# Side chains at a minibinder–transposase interface

A tryptophan juts from a helix of the target, an ISXO2-like transposase domain-containing protein from the Patescibacteria group, and meets two phenylalanines of a 77-residue minibinder. All structures here are computed, and every change in binding reflects a model's assessment of the interface rather than a measurement.

Target sequence: MSLRTFWALLWCWTQKIPVLQTNQLCHVSEKTVYYWFRQFCLHLPDLEPILQGKVQMDEAYFRSLSLIMAKQVGSKKLAHQMIFKNSVDKQEAANFLFQYIQPKSVLQTDGAGIYQGINQWWQVRPKKDIHKRWEFELTSEIEGMFGNLRTFIRRMYHHATPEYLPEYVSEFCLRFSSPEIFVSPNNYLEKTLRPVPTC

Starting binder: SRSSSFYSFFKFLRAALRYLLSQPFFRGLDESSPRYRELLDEFFDFLFEFFSDFPDSPDSPEFADFFRRFEERIRRQ

Each mutant is compared with the parent sequence, the best design so far. Substitutions are always in the binder.

## Asparagine in place of Ser3, methionine in place of Arg37

Ser3 has no steady contact, while Arg37 forms a salt bridge with target Glu190. Is this mutant affinity-enhancing, affinity-reducing or neutral?

Result: Strongly affinity-reducing, by prediction. The model cannot place the binder reliably. Methionine cannot form the salt bridge, but neither substitution is tested alone.

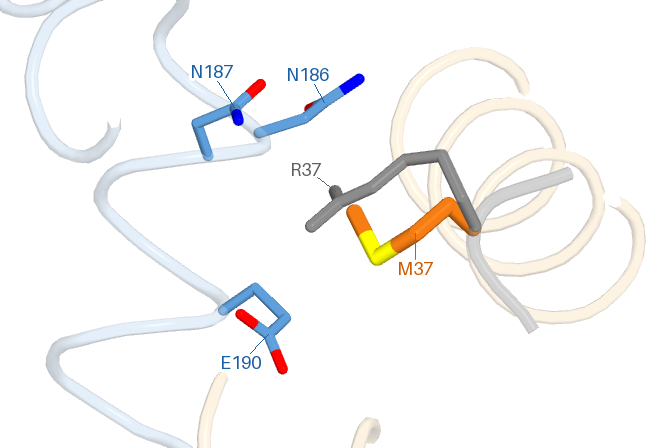
Methionine (orange) in place of Arg37 (gray), with target Asn186, Asn187 and Glu190 (blue). Throughout, dashed lines are the polar contacts of just the one model drawn; a bond that most other predictions lack is treated as absent in the text.

## Threonine in place of Phe9, tyrosine in place of Leu13 and Phe51

Phe9 rests against target Met1, Leu3, Phe6 and Trp36, and Leu13 against target Phe6 and Leu193. Phe51 grazes target Leu3. How would this mutant's affinity compare?

Result: Much lower predicted affinity. No dependable binding arrangement emerges, possibly because hydroxyl groups suit this oily surface poorly.

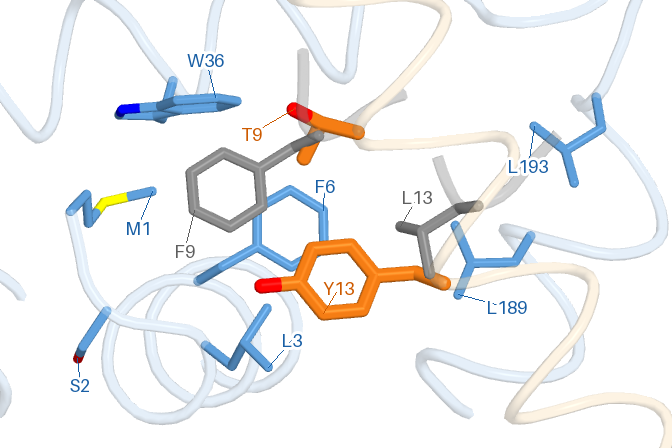
Tyrosine in place of Leu13 and threonine in place of Phe9, with target Leu3, Phe6, Trp36 and Leu193.

## Asparagine in place of Phe6, threonine in place of Leu17

Binder Phe6 contacts target Trp36, Gln39 and His43; Leu17 contacts target Leu193 and Arg194. Is binding enhanced?

Result: No, predicted binding is diminished. Asn6 hydrogen-bonds to target Gln39 but leaves His43, and Thr17 only brushes target Leu193. Smaller polar side chains probably bury too little surface.

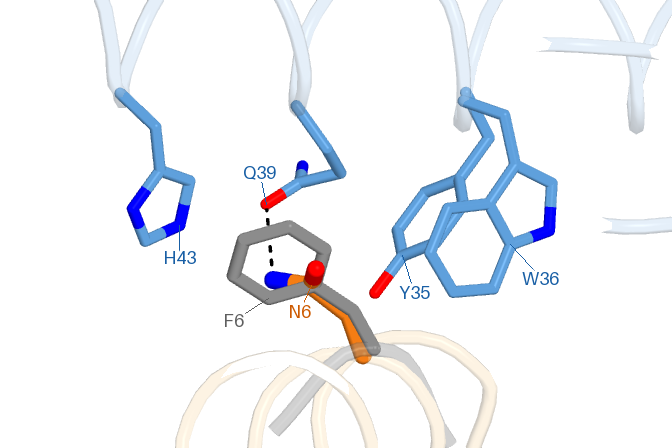
Asparagine in place of Phe6, with target Tyr35, Trp36, Gln39 and His43.

## Tryptophan in place of Phe10, glutamate in place of Arg18

Phe10 sits among target Phe6, His43, Tyr188 and Leu193, while Arg18 touches target Pro195. Is the effect on affinity positive, negative or null?

Result: Positive, the model predicts, and this becomes the parent sequence. Trp10 reaches target Thr192, while Glu18 nearly loses contact. The larger ring plausibly fills the pocket better, though the pair shares the credit.

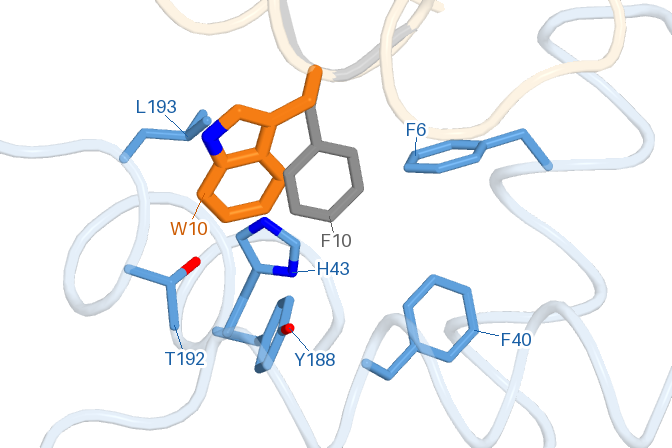
Tryptophan in place of Phe10, with target His43, Tyr188, Thr192 and Leu193.

## Methionine in place of Ser4, valine in place of Leu13

Ser4 touches target Met1, and Leu13 lies against target Phe6 and Leu193. Does this mutant leave binding intact?

Result: No, predicted binding is severely impaired. The binder's placement becomes uncertain. Both replacements of Leu13 accompany large losses, suggesting that leucine's shape matters, though neither is isolated.

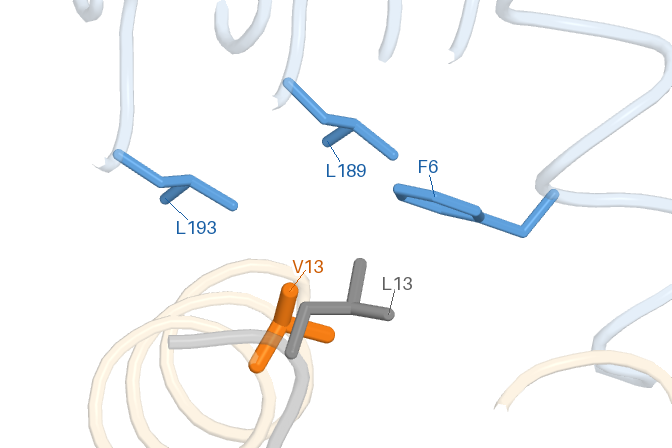
Valine in place of Leu13, with target Phe6, Leu189 and Leu193.

## Valine in place of Phe48

Phe48, on the binder's third helix, contacts target Leu3, Phe6, Trp7 and Leu189. Does this substitution enhance affinity, reduce it or leave it neutral?

Result: It enhances predicted affinity and is carried forward. Val48 touches target Arg4 and Trp7, and binder Leu13 and Phe44 now also reach Trp7. The smaller side chain may let its neighbours settle closer.

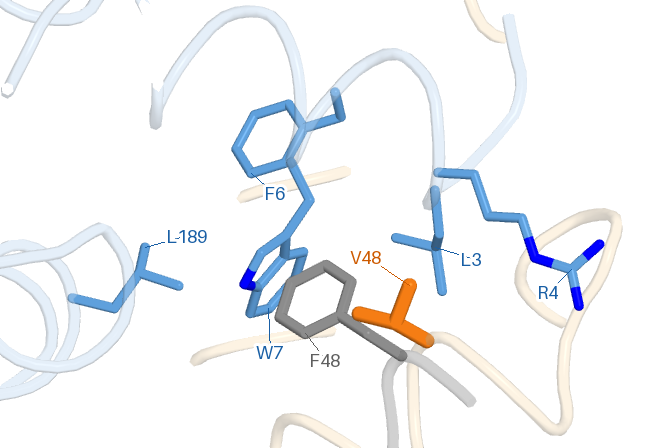
Valine in place of Phe48, with target Leu3, Arg4, Phe6, Trp7 and Leu189.

## Aspartate in place of Arg2, isoleucine in place of Phe9

Arg2 has no lasting contact. Phe9 spans the target's first three residues, Phe6 and Trp36. How would affinity compare with the parent's?

Result: Higher computed affinity, so both substitutions stay. Asp2 gains a backbone hydrogen bond with target Tyr35, and Ile9 retains target Phe6 and Trp36. A compact hydrophobic residue seems sufficient there.

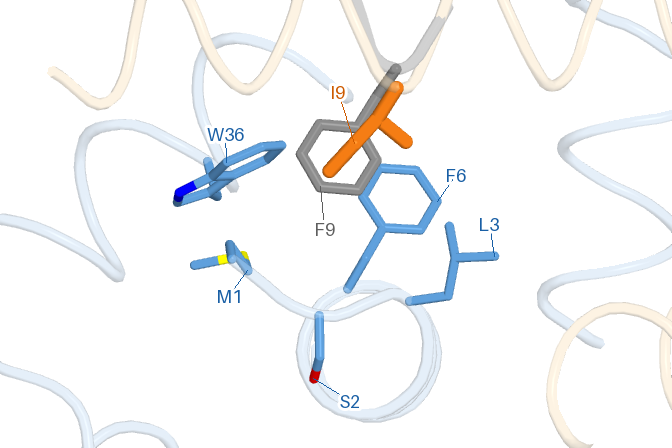
Isoleucine in place of Phe9, with target Met1, Ser2, Leu3, Phe6 and Trp36.

## Methionine in place of Phe26, glutamine in place of Arg27, phenylalanine in place of Val48

Phe26 and Arg27, on the second helix, make no steady contacts. Val48 meets target Arg4 and Trp7. Does this mutant enhance binding?

Result: No, modelled binding is weaker. Phe48 regains its earlier contacts, but binder Leu13 loses target Trp7 and Ile9 loses target Trp36. The other substitutions stay off the interface, though they could affect the fold.

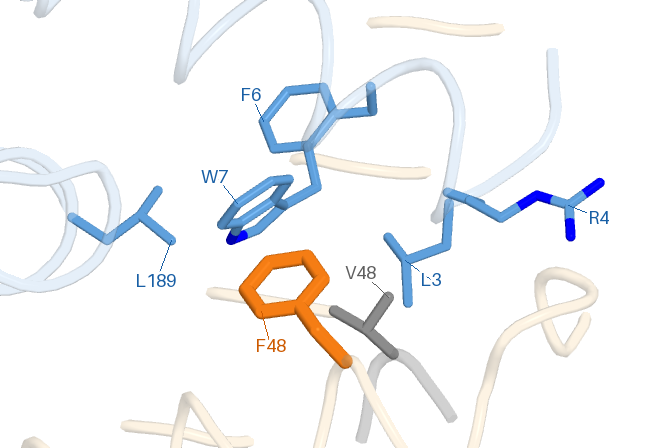
Phenylalanine in place of Val48, with target Leu3, Arg4, Phe6, Trp7 and Leu189.

## Phenylalanine in place of Val48, lysine in place of Phe54

Val48 contacts target Arg4 and Trp7; Phe54, in a loop, contacts target Leu3. Would you rate this mutant positive, negative or null?

Result: Most likely null for predicted affinity, so the parent stays. Lys54 keeps target Leu3, and binder Leu13 again loses target Trp7. Valine's advantage at position 48 apparently depends on context.

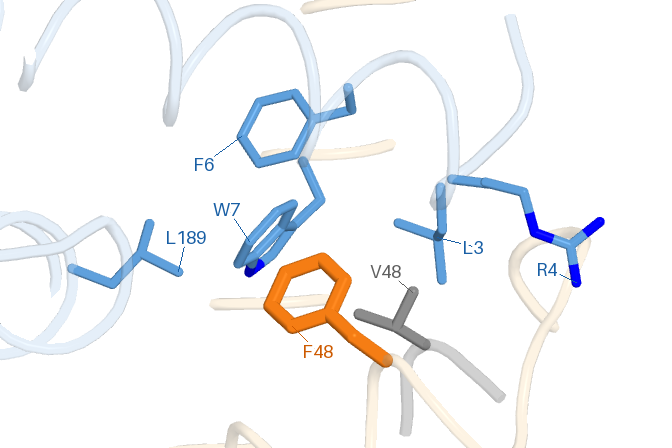
Phenylalanine in place of Val48, with target Leu3, Arg4, Trp7 and Leu189.

## Methionine in place of Leu17 and Phe51, glutamine in place of Glu49

Leu17 touches target Leu193, Glu49 has a backbone hydrogen bond with target Arg4, and Phe51 skims target Leu3. Does binding stay intact?

Result: No, it is predicted to suffer. All three contacts persist, though binder Val48 loses target Arg4. The contacts offer no clear explanation.

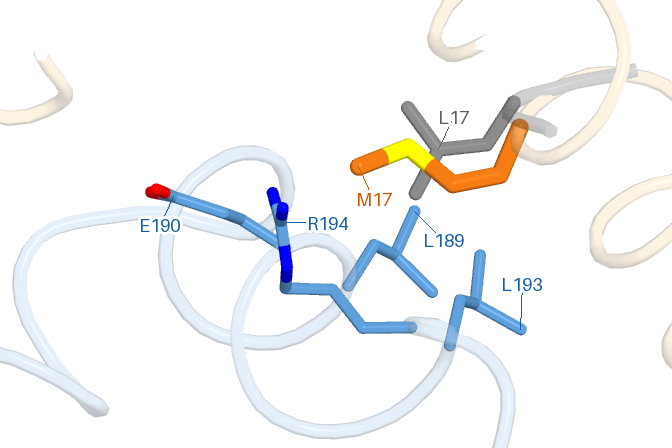
Methionine in place of Leu17, with target Leu189, Glu190, Leu193 and Arg194.

## Phenylalanine in place of Ile9, histidine in place of Trp10, methionine in place of Leu47

Ile9 meets target Phe6 and Trp36, and Leu47 grazes target Leu3. Trp10 contacts target His43, Tyr188, Leu189, Thr192 and Leu193. Is this mutant enhancing, reducing or neutral?

Result: Sharply affinity-reducing in the model. Phe9 recovers its former contacts and Met47 changes little, but His10 keeps only target Leu193. The poorly filled pocket is the likeliest cause.

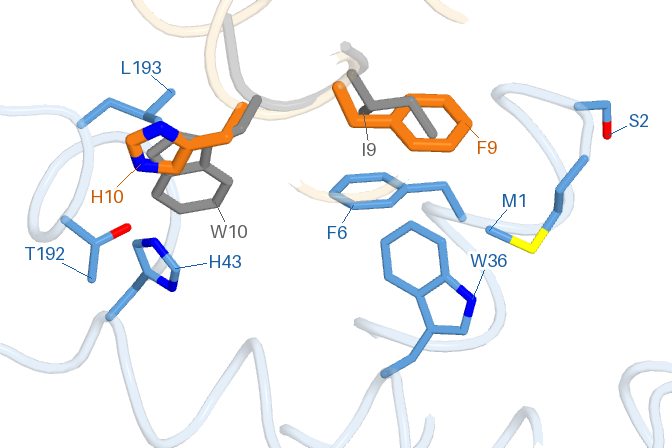
Phenylalanine in place of Ile9 and histidine in place of Trp10, with target Phe6, Trp36, His43, Thr192 and Leu193.

## Methionine in place of Phe12, glutamine in place of Val48

Phe12 only brushes target Leu3, while Val48 lies against target Arg4 and Trp7. How would affinity compare?

Result: Lower expected affinity. Met12 makes no steady contact, Gln48 keeps only Trp7, and binder Glu49 loses its hydrogen bond with Arg4. A polar amide may suit this spot poorly.

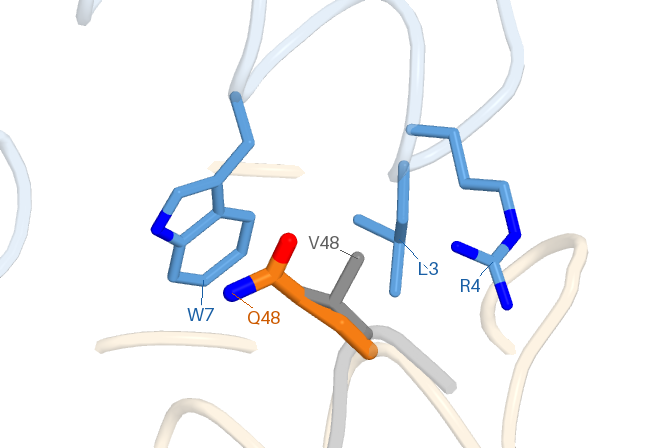
Glutamine in place of Val48, with target Leu3, Arg4 and Trp7.

## Alanine in place of Ser3, phenylalanine in place of Leu17, arginine in place of Leu21

Ser3 has a backbone hydrogen bond with target Tyr35. Leu17 touches target Leu193, and Leu21 target Arg194. Is binding enhanced?

Result: Yes, predicted binding improves, giving a new parent sequence. Phe17 covers target Glu190 as well as Leu193, while Ala3 and Arg21 make only glancing contact. Binder Asp2 shifts its hydrogen bond to target Thr32. Either the broader ring or that shift could contribute.

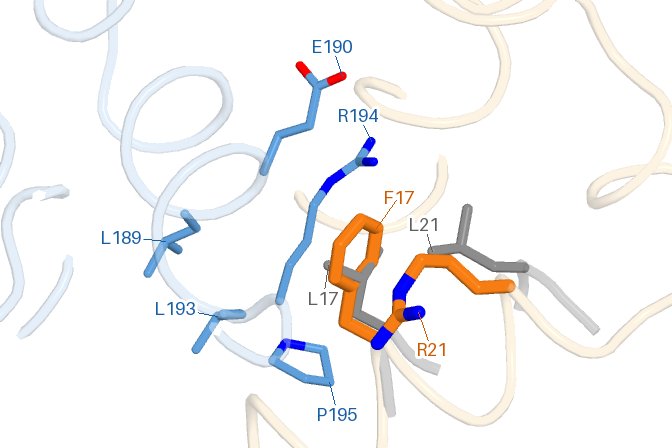
Phenylalanine in place of Leu17 and arginine in place of Leu21, with target Glu190, Leu193, Arg194 and Pro195.

## Lysine in place of Arg21, arginine in place of Phe51

Arg21 skims target Leu193, Arg194 and Pro195; Phe51 skims target Leu3 and Arg4. Is the effect positive, negative or null?

Result: Most likely negative for computed affinity. Lys21 brushes only Arg194, and Arg51 loses contact. Such light contacts explain little, though a positive charge near target Arg4 might be unfavorable.

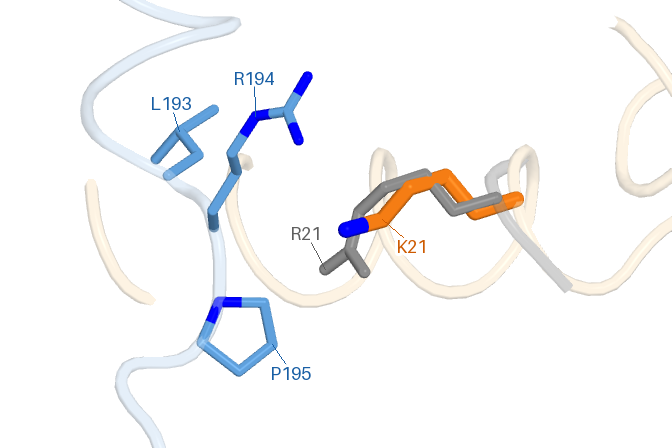
Lysine in place of Arg21, with target Leu193, Arg194 and Pro195.

## Valine in place of Leu40

Leu40 rests against target Glu190. Does this substitution leave binding intact?

Result: Yes, predicted binding is essentially untouched, and the parent stays. Val40 keeps the contact, so leucine's extra length seems unnecessary.

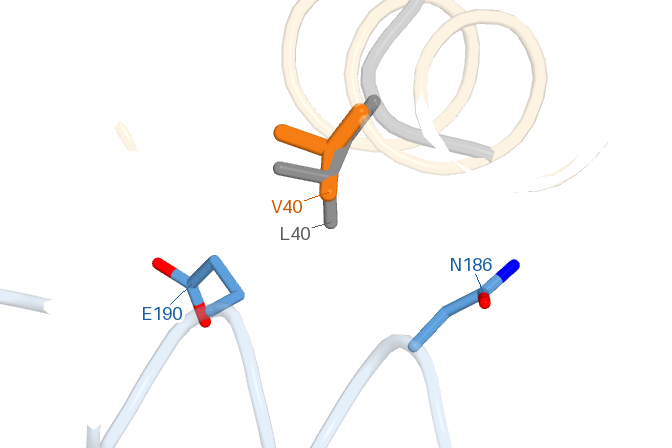
Valine in place of Leu40, with target Asn186 and Glu190.

## Glutamine in place of Arg37, alanine in place of Phe54

Arg37 hydrogen-bonds to target Asn187 and pairs with Glu190. Phe54 contacts target Leu3. Is this mutant enhancing, reducing or neutral?

Result: Affinity-neutral by prediction, and not carried forward. Gln37 keeps the hydrogen bond without the salt bridge, and Ala54 hardly reaches Leu3. The salt bridge looks dispensable here, so its loss may not explain the earlier methionine mutant.

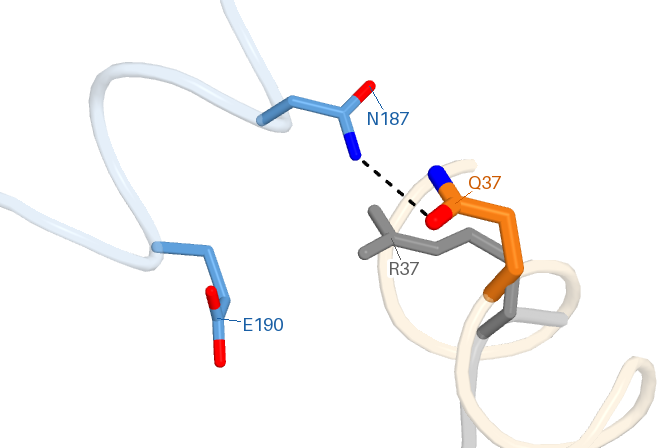
Glutamine in place of Arg37, with target Asn187 and Glu190.

## Glycine in place of Ala3, lysine in place of Phe44

Ala3 grazes target Tyr35. Phe44 lies among target Trp7, Asn186, Leu189 and Leu193. How would affinity compare?

Result: Far lower predicted affinity. Lys44 loses both leucines, and binder Asp2 loses target Thr32 and Tyr35. Lysine probably brings charge into a hydrophobic patch, while glycine may loosen the first helix.

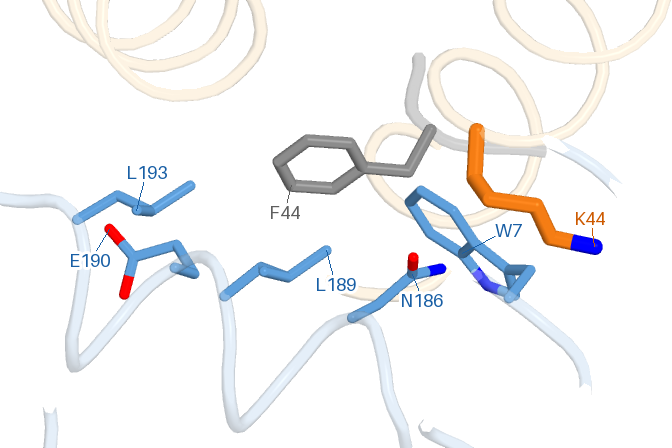
Lysine in place of Phe44, with target Trp7, Asn186, Leu189, Glu190 and Leu193.

## What the predictions favor

The best design carries Asp2, Ala3, Ile9, Trp10, Phe17, Glu18, Arg21 and Val48. Its interface is confidently modelled, and its predicted binding is far better than the starting binder's.

Final binder: SDASSFYSIWKFLRAAFEYLRSQPFFRGLDESSPRYRELLDEFFDFLVEFFSDFPDSPDSPEFADFFRRFEERIRRQ

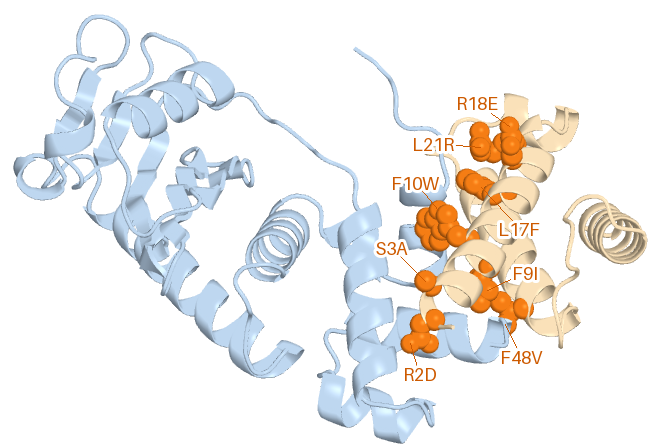
The final complex, with the target pale blue, the binder pale orange and side chains that differ from the start as orange spheres.

The predictions favor a hydrophobic face built from the binder's first and third helices. On the first, Phe6 and Ile9 cover target Phe6 and Trp36, a large aromatic at position 10 fills the pocket by target His43 and Tyr188, and Leu13 and Phe17 cover target Leu193. On the third, Phe44 and a hydrophobic residue at 48, valine in the best design, meet target Trp7.

Polar contacts line the rim: binder Asp2 with target Thr32, binder Tyr36 and Arg37 with target Glu190, and binder Asp41 and Asp45 with target Asn186. Positions 37, 40 and 54 tolerate some change.

The predictions disfavor polar or charged side chains at binder positions 6, 9, 10, 17, 44 and 48, and replacement of Leu13, although each warning rests on mutants with several substitutions.